# Mutating a nanobody against archease

The nanobody covered a mostly helical surface of protein archease from the Methanomada group, where acidic side chains lay among aromatic and aliphatic ones. No binding was measured: the structures and outcomes here all came from computational prediction.

Target sequence: MKKFEFFDVTADIGFYAYGNNLNEAFENAGLALFNIISKTDNINPITSKSFEITSEDKVSLLYDFLEELLFLHEIEFMLFSEFKVMIDKIDDGYHLNATIEGEDINWDKHYRGDEVKAITFHKMNIVEGNAVKLSAIVDL

Starting nanobody: QLQLVESGGGLVQAGGSMRLSCAASGTVIIKGAGWHRQAPGKQRELVAKIYGDKPDYDDSVKGRFTISRDNTKNTVYLQMNSLKVEDTAVYYCAALIYSGTTKVYWGQGTQVTVSS

The predicted pose of the binder on its target:
Amino acid sequence: MKKFEFFDVTADIGFYAYGNNLNEAFENAGLALFNIISKTDNINPITSKSFEITSEDKVSLLYDFLEELLFLHEIEFMLFSEFKVMIDKIDDGYHLNATIEGEDINWDKHYRGDEVKAITFHKMNIVEGNAVKLSAIVDL
Amino acid sequence: QLQLVESGGGLVQAGGSMRLSCAASGTVIIKGAGWHRQAPGKQRELVAKIYGDKPDYDDSVKGRFTISRDNTKNTVYLQMNSLKVEDTAVYYCAALIYSGTTKVYWGQGTQVTVSS
């Protein structure tokens, strides 16, 4: 099963991310995001960051997850290439634990892809069956 | 056009305290924020961040600095106590702000000088 794939949206970019379960699909959504910003093959996973999110539903959880990844990228001056996600159902929504790994940005080493300005809700979706497929569009 | 404006910097003696403020213009929601600093000849480094109500700090400032947010004033604060000469730097505010869409904005910086 492919991890992710891109599609064009006028002046922006969209992706599908895939997983055998919701955790893996979210992990591959993170991977897709950082393959827009850079190329994860060139990002060494030597520094770890962790965070938690609580959201009312799965689409809001996906939005908040991608938004926090973008926030950490912008504020920590880091690129990430490894994503581990644990999502649990709670009484009034979902709780996500993430551990992500990467390194400080070095544009002499790292591939400089597109600048992502924002995560959008536009056509954001999650389809669950035997496997999970999610979609997202980001502003460039 | 949304702006972040830092204030509160200046000269302080070692062991003293100072509070930095970072105010966002307009009608906005601050979802997260961070304070960076850049000393002469050094790279800019993150010293404190907050997402929602969950703060996090660099080891060099833990126990001395406190980041907080006042959503009624659209303002983020950095309380700096037990200041050291090594804390001398230009301090920059960054904030994740919703105003129709969510983006990260940066301030212009404020100088903090700690004298011995």
């Amino acid at each position: 099963m492919k991890k992710f794939e891109f599609f064009d949206v006028t002046a922006d970019i969209g992706f599908y991310a895939y997983g055998n379960n919701l955790n893996e699909a979210f992990e591959n959504a993170g991977l897709a995001l950082f393959n827009i910003i850079s190329k994860t093959d060139n990002i060494n996973p030597i520094t770890s960051k962790s965070f938690e999110i609580t959201s009312e539903d799965k689409v809001s959880l996906l939005y908040d997850f991608l938004e926090e990844l973008l926030f950490l990228h912008e504020i920590e001056f880091m690129l990430f290439s490894e994503f581990k996600v644990m999502i649990d159902k709670i009484d009034d929504g979902y709780h996500l634990n993430a551990t992500i790994e990467g390194e400080d940005i070095n544009w002499d080493k790292h591939y400089r892809g597109d600048e992502v300005k924002a995560i959008t809700f536009h056509k954001m979706n999650i389809v669950e069956g035997n496997a999970v497929k999610l979609s997202a569009i980001v502003d460039l | 056009q949304l702006q972040l404006v830092e204030s509160g910097g200046g000269l302080v003696q070692a062991g003293g305290s100072m509070r930095l403020s970072c105010a966002a213009s307009g009608t906005v929601i601050i979802k997260g924020a961070g304070w960076h600093r850049q000393a002469p000849g050094k790279q800019r480094e993150l010293v404190a961040k907050i997402y929602g109500d969950k703060p996090d700090y660099d080891d060099s400032v833990k126990g001395r600095f406190t980041i907080s947010r006042d959503n009624t004033k659209n303002t983020v604060y950095l309380q700096m106590n037990s200041l050291k000469v090594e804390d001398t730097a230009v301090y920059y505010c960054a904030a994740l702000i919703y105003s129709g869409t969510t983006k990260v904005y940066w301030g212009q910086g404020t100088q903090v000088t700690v004298s011995s």

Numbering is sequential along each chain and follows no antibody scheme. At the start, binder framework residues His36, Arg44, Leu46 and Trp106 covered target Ile75, Glu76 and Phe77, while the CDR loops met target Tyr63, Glu67, Glu68, Phe71 and Glu74. Each step made one mutation in the current lead, the best binder design up to that point.

## CDR2 and CDR3 along the target helix

Step 1 was Tyr51Phe in CDR2. The tyrosine had hydrogen-bonded to target Glu67 and rested against Glu68 and Phe71. Relative to the current lead, predicted binding was about unchanged, and the mutation was not kept. Phenylalanine retained the packing without the hydrogen bond, which suggested that the hydroxyl had added little.

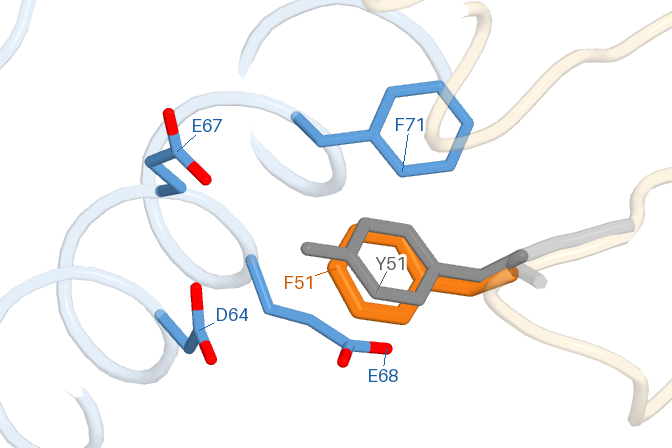
Tyr51Phe, with the old side chain in gray, the new one in orange, and target Asp64, Glu67, Glu68 and Phe71 in blue. Throughout, dashed lines are the polar contacts of just the one model drawn; the text goes by what most predictions agree on, which may be fewer bonds.

Step 2, Val104Arg, replaced a CDR3 valine that lay against target Glu74. With this mutation, the modelled association deteriorated sharply. The binder could not be placed reliably, so no new contacts could be read. Arginine might seem a natural partner for glutamate, but the site may have had no room for it.

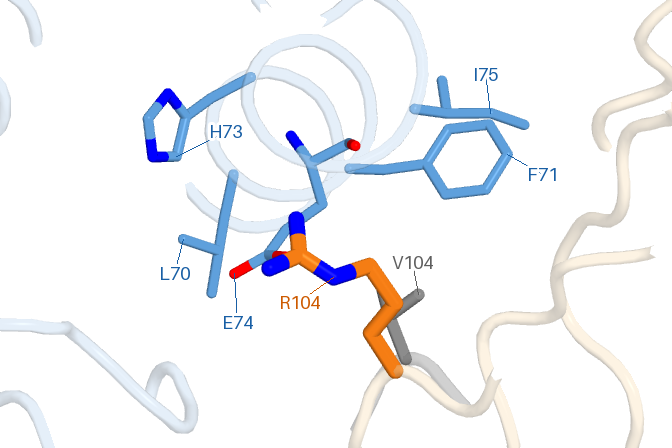
Val104Arg overlaid on the earlier design's pose, near target Leu70, Phe71, Glu74 and Ile75.

Step 3 was Lys49Trp, at a CDR2 lysine that only grazed target Leu72, Ile75 and Glu76. The binder bearing it was predicted to stick far worse than the current lead. No dependable complex emerged. The rigid ring may have crowded the helix, or the positive charge near target Glu76 may have been missed.

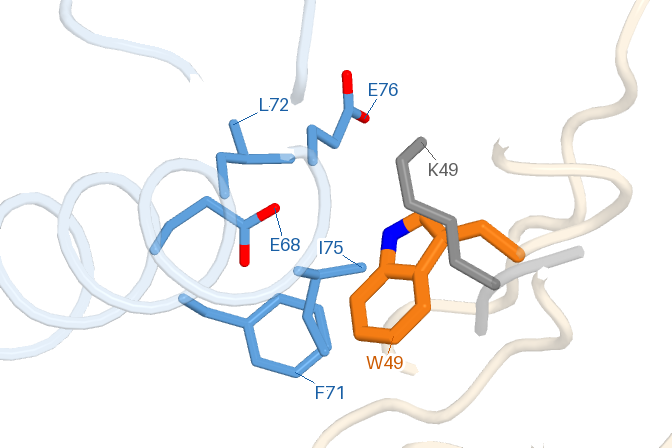
Lys49Trp beside target Phe71, Leu72, Ile75 and Glu76.

Step 4, Leu96Lys, changed a CDR3 leucine in contact with target Glu67 and Phe71. When evaluated, it hurt predicted binding badly and left the binder's placement uncertain. Burying a charge against the aromatic ring probably cost more than the nearby glutamate could repay.

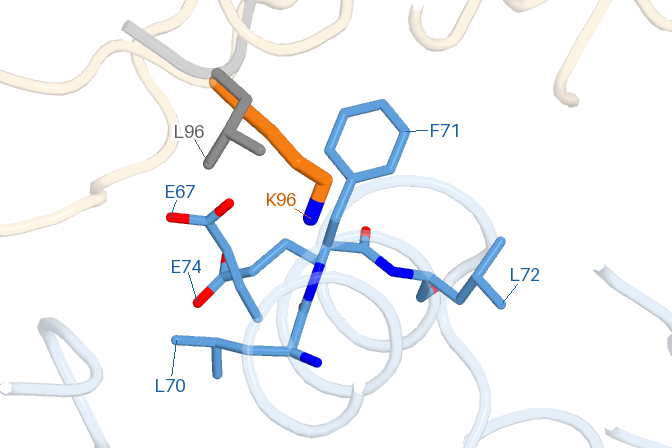
Leu96Lys overlaid on the earlier design's pose, near target Glu67, Leu70 and Phe71.

Step 5 was Tyr51Ser, removing the ring that touched target Glu68 and Phe71 along with its hydrogen bond to Glu67. Relative to the current lead, computed binding improved, and Ser51 was carried forward. The serine formed a hydrogen bond to target Glu68. Since tyrosine and phenylalanine had fared alike, a small polar group apparently suited this acidic neighbor better than either ring.

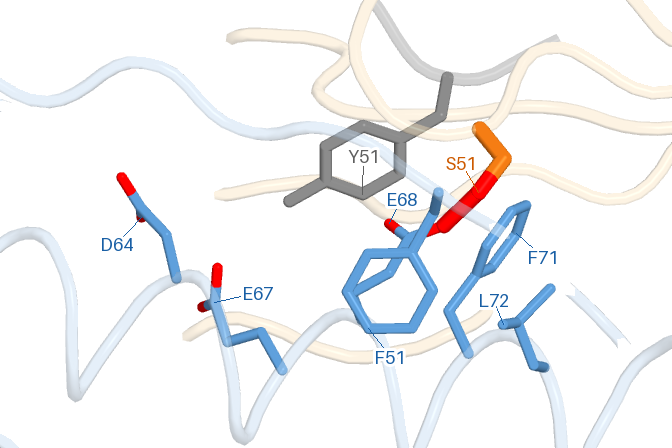
Binder Tyr51Ser with target Glu67, Glu68, Phe71 and Leu72.

Step 6 was Lys49Thr. In the new lead, this lysine lay against target Leu72, Ile75 and Glu76 and formed a salt bridge with the last. With threonine, the predicted association weakened greatly, and no trustworthy arrangement was found. Both a larger and a smaller neutral residue had now fared poorly here, pointing to a need for lysine's charge and flexible reach.

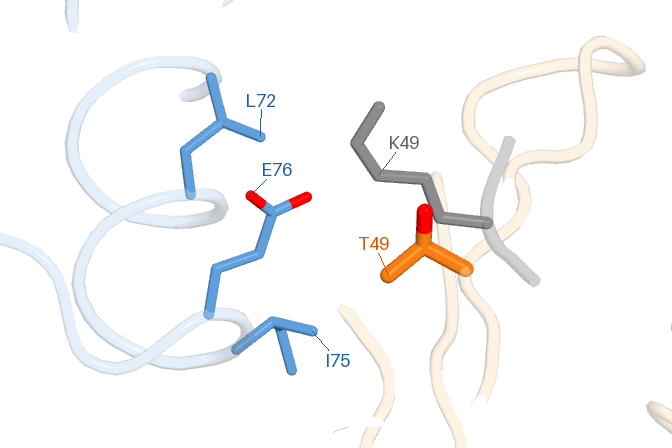
Lys49Thr beside target Leu72, Ile75 and Glu76.

Step 7, Ser51Val, replaced the serine that hydrogen-bonded to target Glu68. This binder was expected to stick worse than the current lead, so serine stayed. Valine touched target Glu68 and Phe71 without the hydrogen bond, and binder Lys31 lost its packing against target Glu67. Serine's advantage therefore probably involved its hydroxyl, although valine's branching might also have been unwelcome.

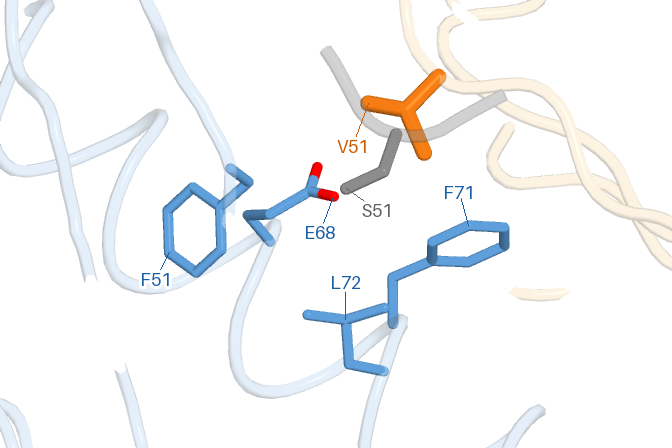
Binder Ser51Val with target Glu68, Phe71 and Leu72.

## CDR3 and CDR1 around target Tyr63 and Phe71

Step 8 was Thr102Asn in CDR3. The threonine had hydrogen-bonded to target Tyr63 and Glu67 and also leaned on that glutamate. On evaluation, the mutation severely hurt modelled binding, leaving no clear binding geometry. Asparagine can also form hydrogen bonds, but its longer amide probably could not reproduce those of a hydroxyl held close to the backbone.

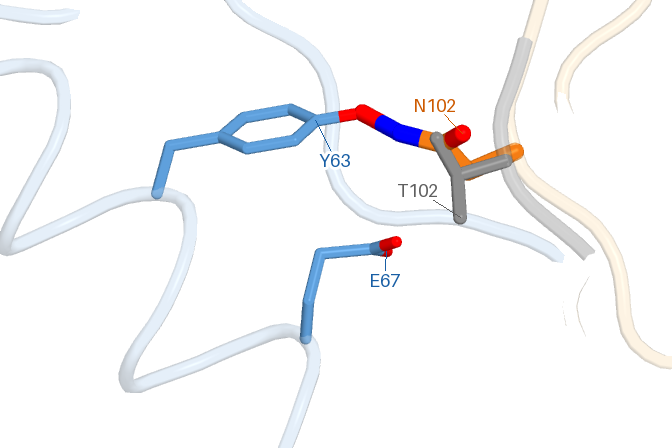
Thr102Asn beside target Tyr63 and Glu67.

Step 9, Val104Ser, changed a valine that now touched both target Phe71 and Glu74. Relative to the current lead, predicted binding deteriorated greatly. The complex was too uncertain to show contacts, but a small polar residue would likely have covered the phenyl ring poorly.

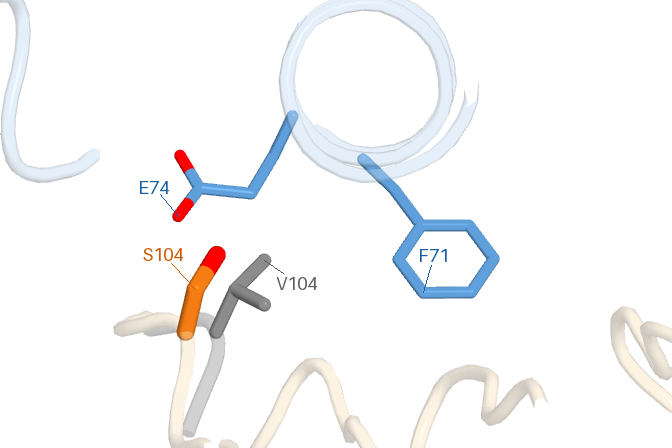
Val104Ser overlaid on the earlier design's pose, with target Phe71 and Glu74.

Step 10 was Val104Ala, at the same contact with target Phe71 and Glu74. With alanine, the computed association seemed far weaker, again without a reliable placement. Being nonpolar was apparently insufficient, and valine's two methyl groups may have been needed to fill the space.

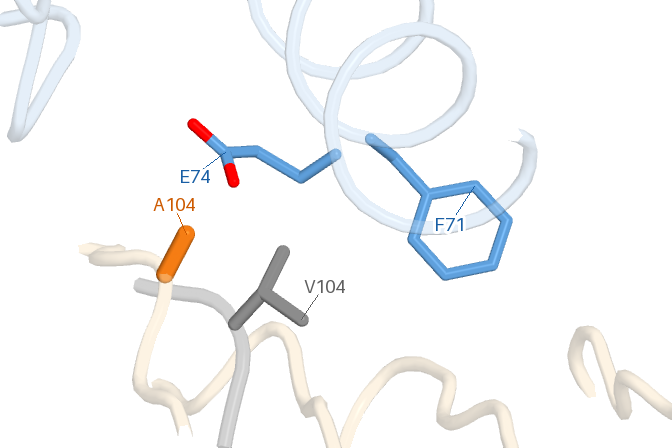
Val104Ala beside target Phe71 and Glu74.

Step 11, Gly34Pro, altered a CDR1 glycine that had no consistent contact with the target. The resulting binder was predicted to stick far worse than the current lead, and its orientation was unresolved. Contacts did not explain this. Proline restricts the backbone and removes an amide hydrogen, so it may have disturbed the nanobody's own fold.

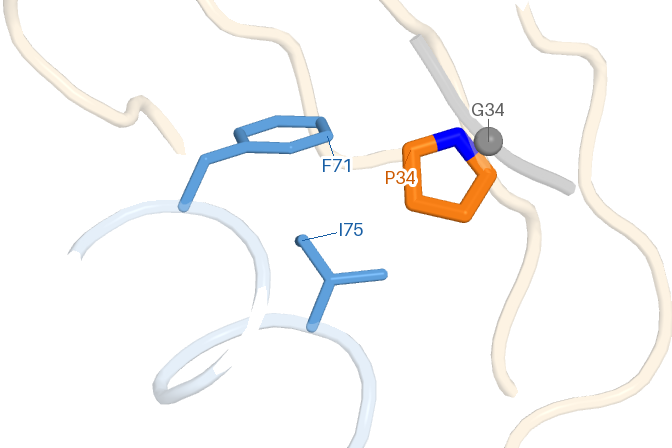
Gly34Pro with target Phe71 and Ile75.

Step 12 was Val104Tyr, putting an aromatic ring where valine met target Phe71 and Glu74. Evaluation showed a large loss of predicted binding, with no credible model of the complex. Taken with arginine, serine and alanine, this suggested a snug nonpolar site of about valine's size.

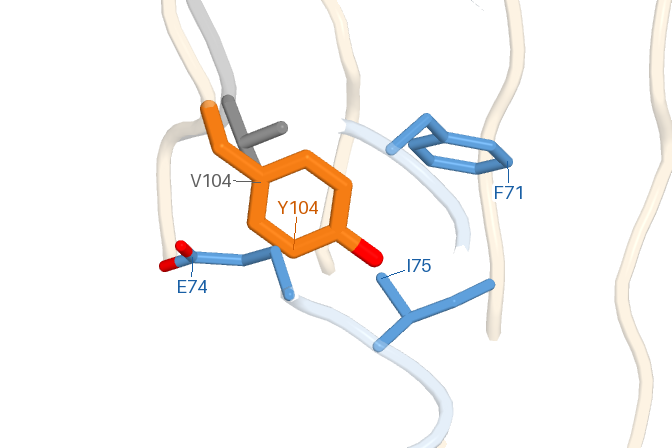
Val104Tyr overlaid on the earlier design's pose, with target Phe71, Glu74 and Ile75.

## CDR3 beside the target strand

Step 13, Lys103Ser, replaced a CDR3 lysine that only brushed target Lys117. Relative to the current lead, modelled binding improved, and Ser103 was kept alongside Ser51. The new serine hydrogen-bonded to the backbone of target Lys117. Binder Thr101 gained contact with target Thr120, and binder Thr102 added packing and a backbone hydrogen bond to target Tyr63, while binder Lys49 lost contact with target Leu72. Removing a long, positive side chain near another lysine plausibly let the loop settle against the strand.

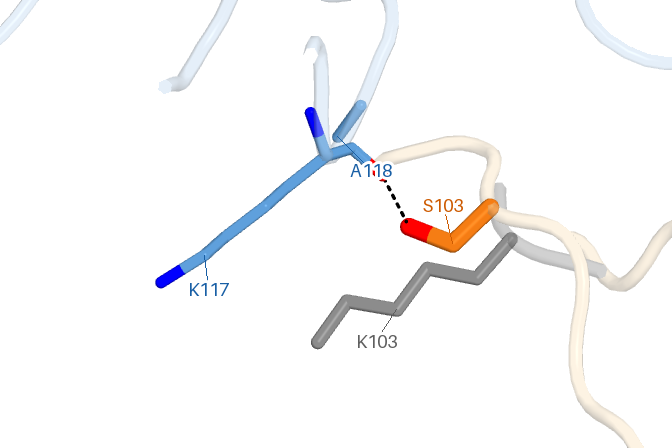
Lys103Ser beside target Lys117 and Ala118.

Step 14 was Ser103Asp, exchanging the hydroxyl bonded to the backbone of target Lys117 for a carboxylate. With aspartate, the predicted association deteriorated steeply, and the binder could not be positioned with confidence. Opposite charge alone was evidently not enough. Because serine outdid both lysine and aspartate, the site probably favored a small, neutral hydrogen-bonding group.

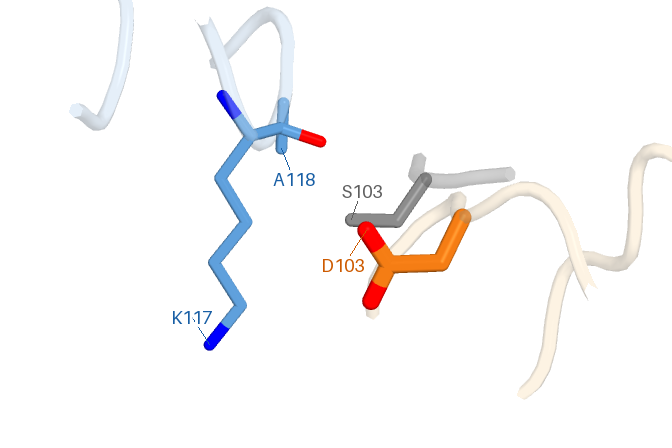
Ser103Asp beside target Lys117 and Ala118.

Step 15 was Thr102Ser. The threonine had packed against and hydrogen-bonded to target Tyr63 and Glu67, while its backbone bonded to Tyr63 and to the backbone of target Ile119. The binder bearing serine was predicted to stick far better than the current lead and replaced it. Serine kept all those interactions, and binder Arg44 lost contact with target Phe77, so the contacts did not explain the gain. Dropping the methyl group may have eased crowding while preserving the hydroxyl that asparagine lacked.

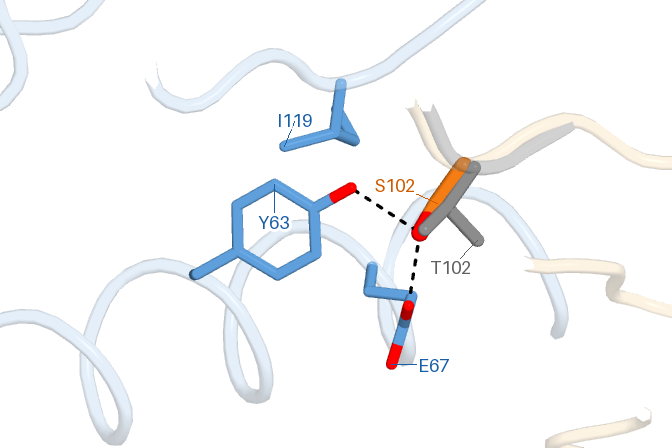
Thr102Ser with target Tyr63, Glu67 and Ile119.

## The whole interface

The best design carried Tyr51Ser, Thr102Ser and Lys103Ser. Its predicted binding was far better than the starting nanobody's, and its interface was modelled with confidence.

Final nanobody: QLQLVESGGGLVQAGGSMRLSCAASGTVIIKGAGWHRQAPGKQRELVAKISGDKPDYDDSVKGRFTISRDNTKNTVYLQMNSLKVEDTAVYYCAALIYSGTSSVYWGQGTQVTVSS

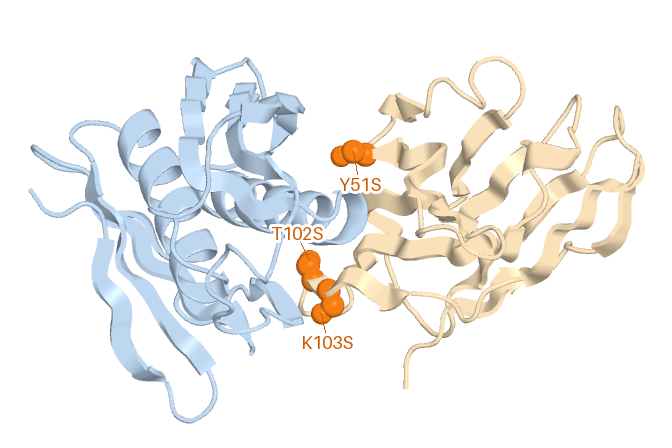
The final complex, with the target in pale blue, the binder in pale orange, and the side chains from Tyr51Ser, Thr102Ser and Lys103Ser as orange spheres.

The predictions favored small hydroxyl side chains at three binder positions: 51 facing target Glu68, 102 facing target Tyr63 and Glu67, and 103 facing the backbone of target Lys117. They also favored keeping the aliphatic binder residues Leu96 and Val104 against target Phe71, and binder Lys49 within reach of target Glu76.

Other contacts were present but never tested by mutation. Binder Lys31 formed salt bridges with target Asp64 and Glu67, and binder Tyr98 and Thr101 touched target Tyr63 and Thr120, respectively. Binder His36, Leu46 and Trp106 together covered target Ile75 and Phe77.

On the binder, the predictions argued against charge at 96, 103 or 104, shrinking or enlarging Val104, neutral replacements for Lys49, valine at 51, asparagine at 102 and proline at 34. Overall, they favored close fit and well-placed hydroxyls over charges added opposite the target's own.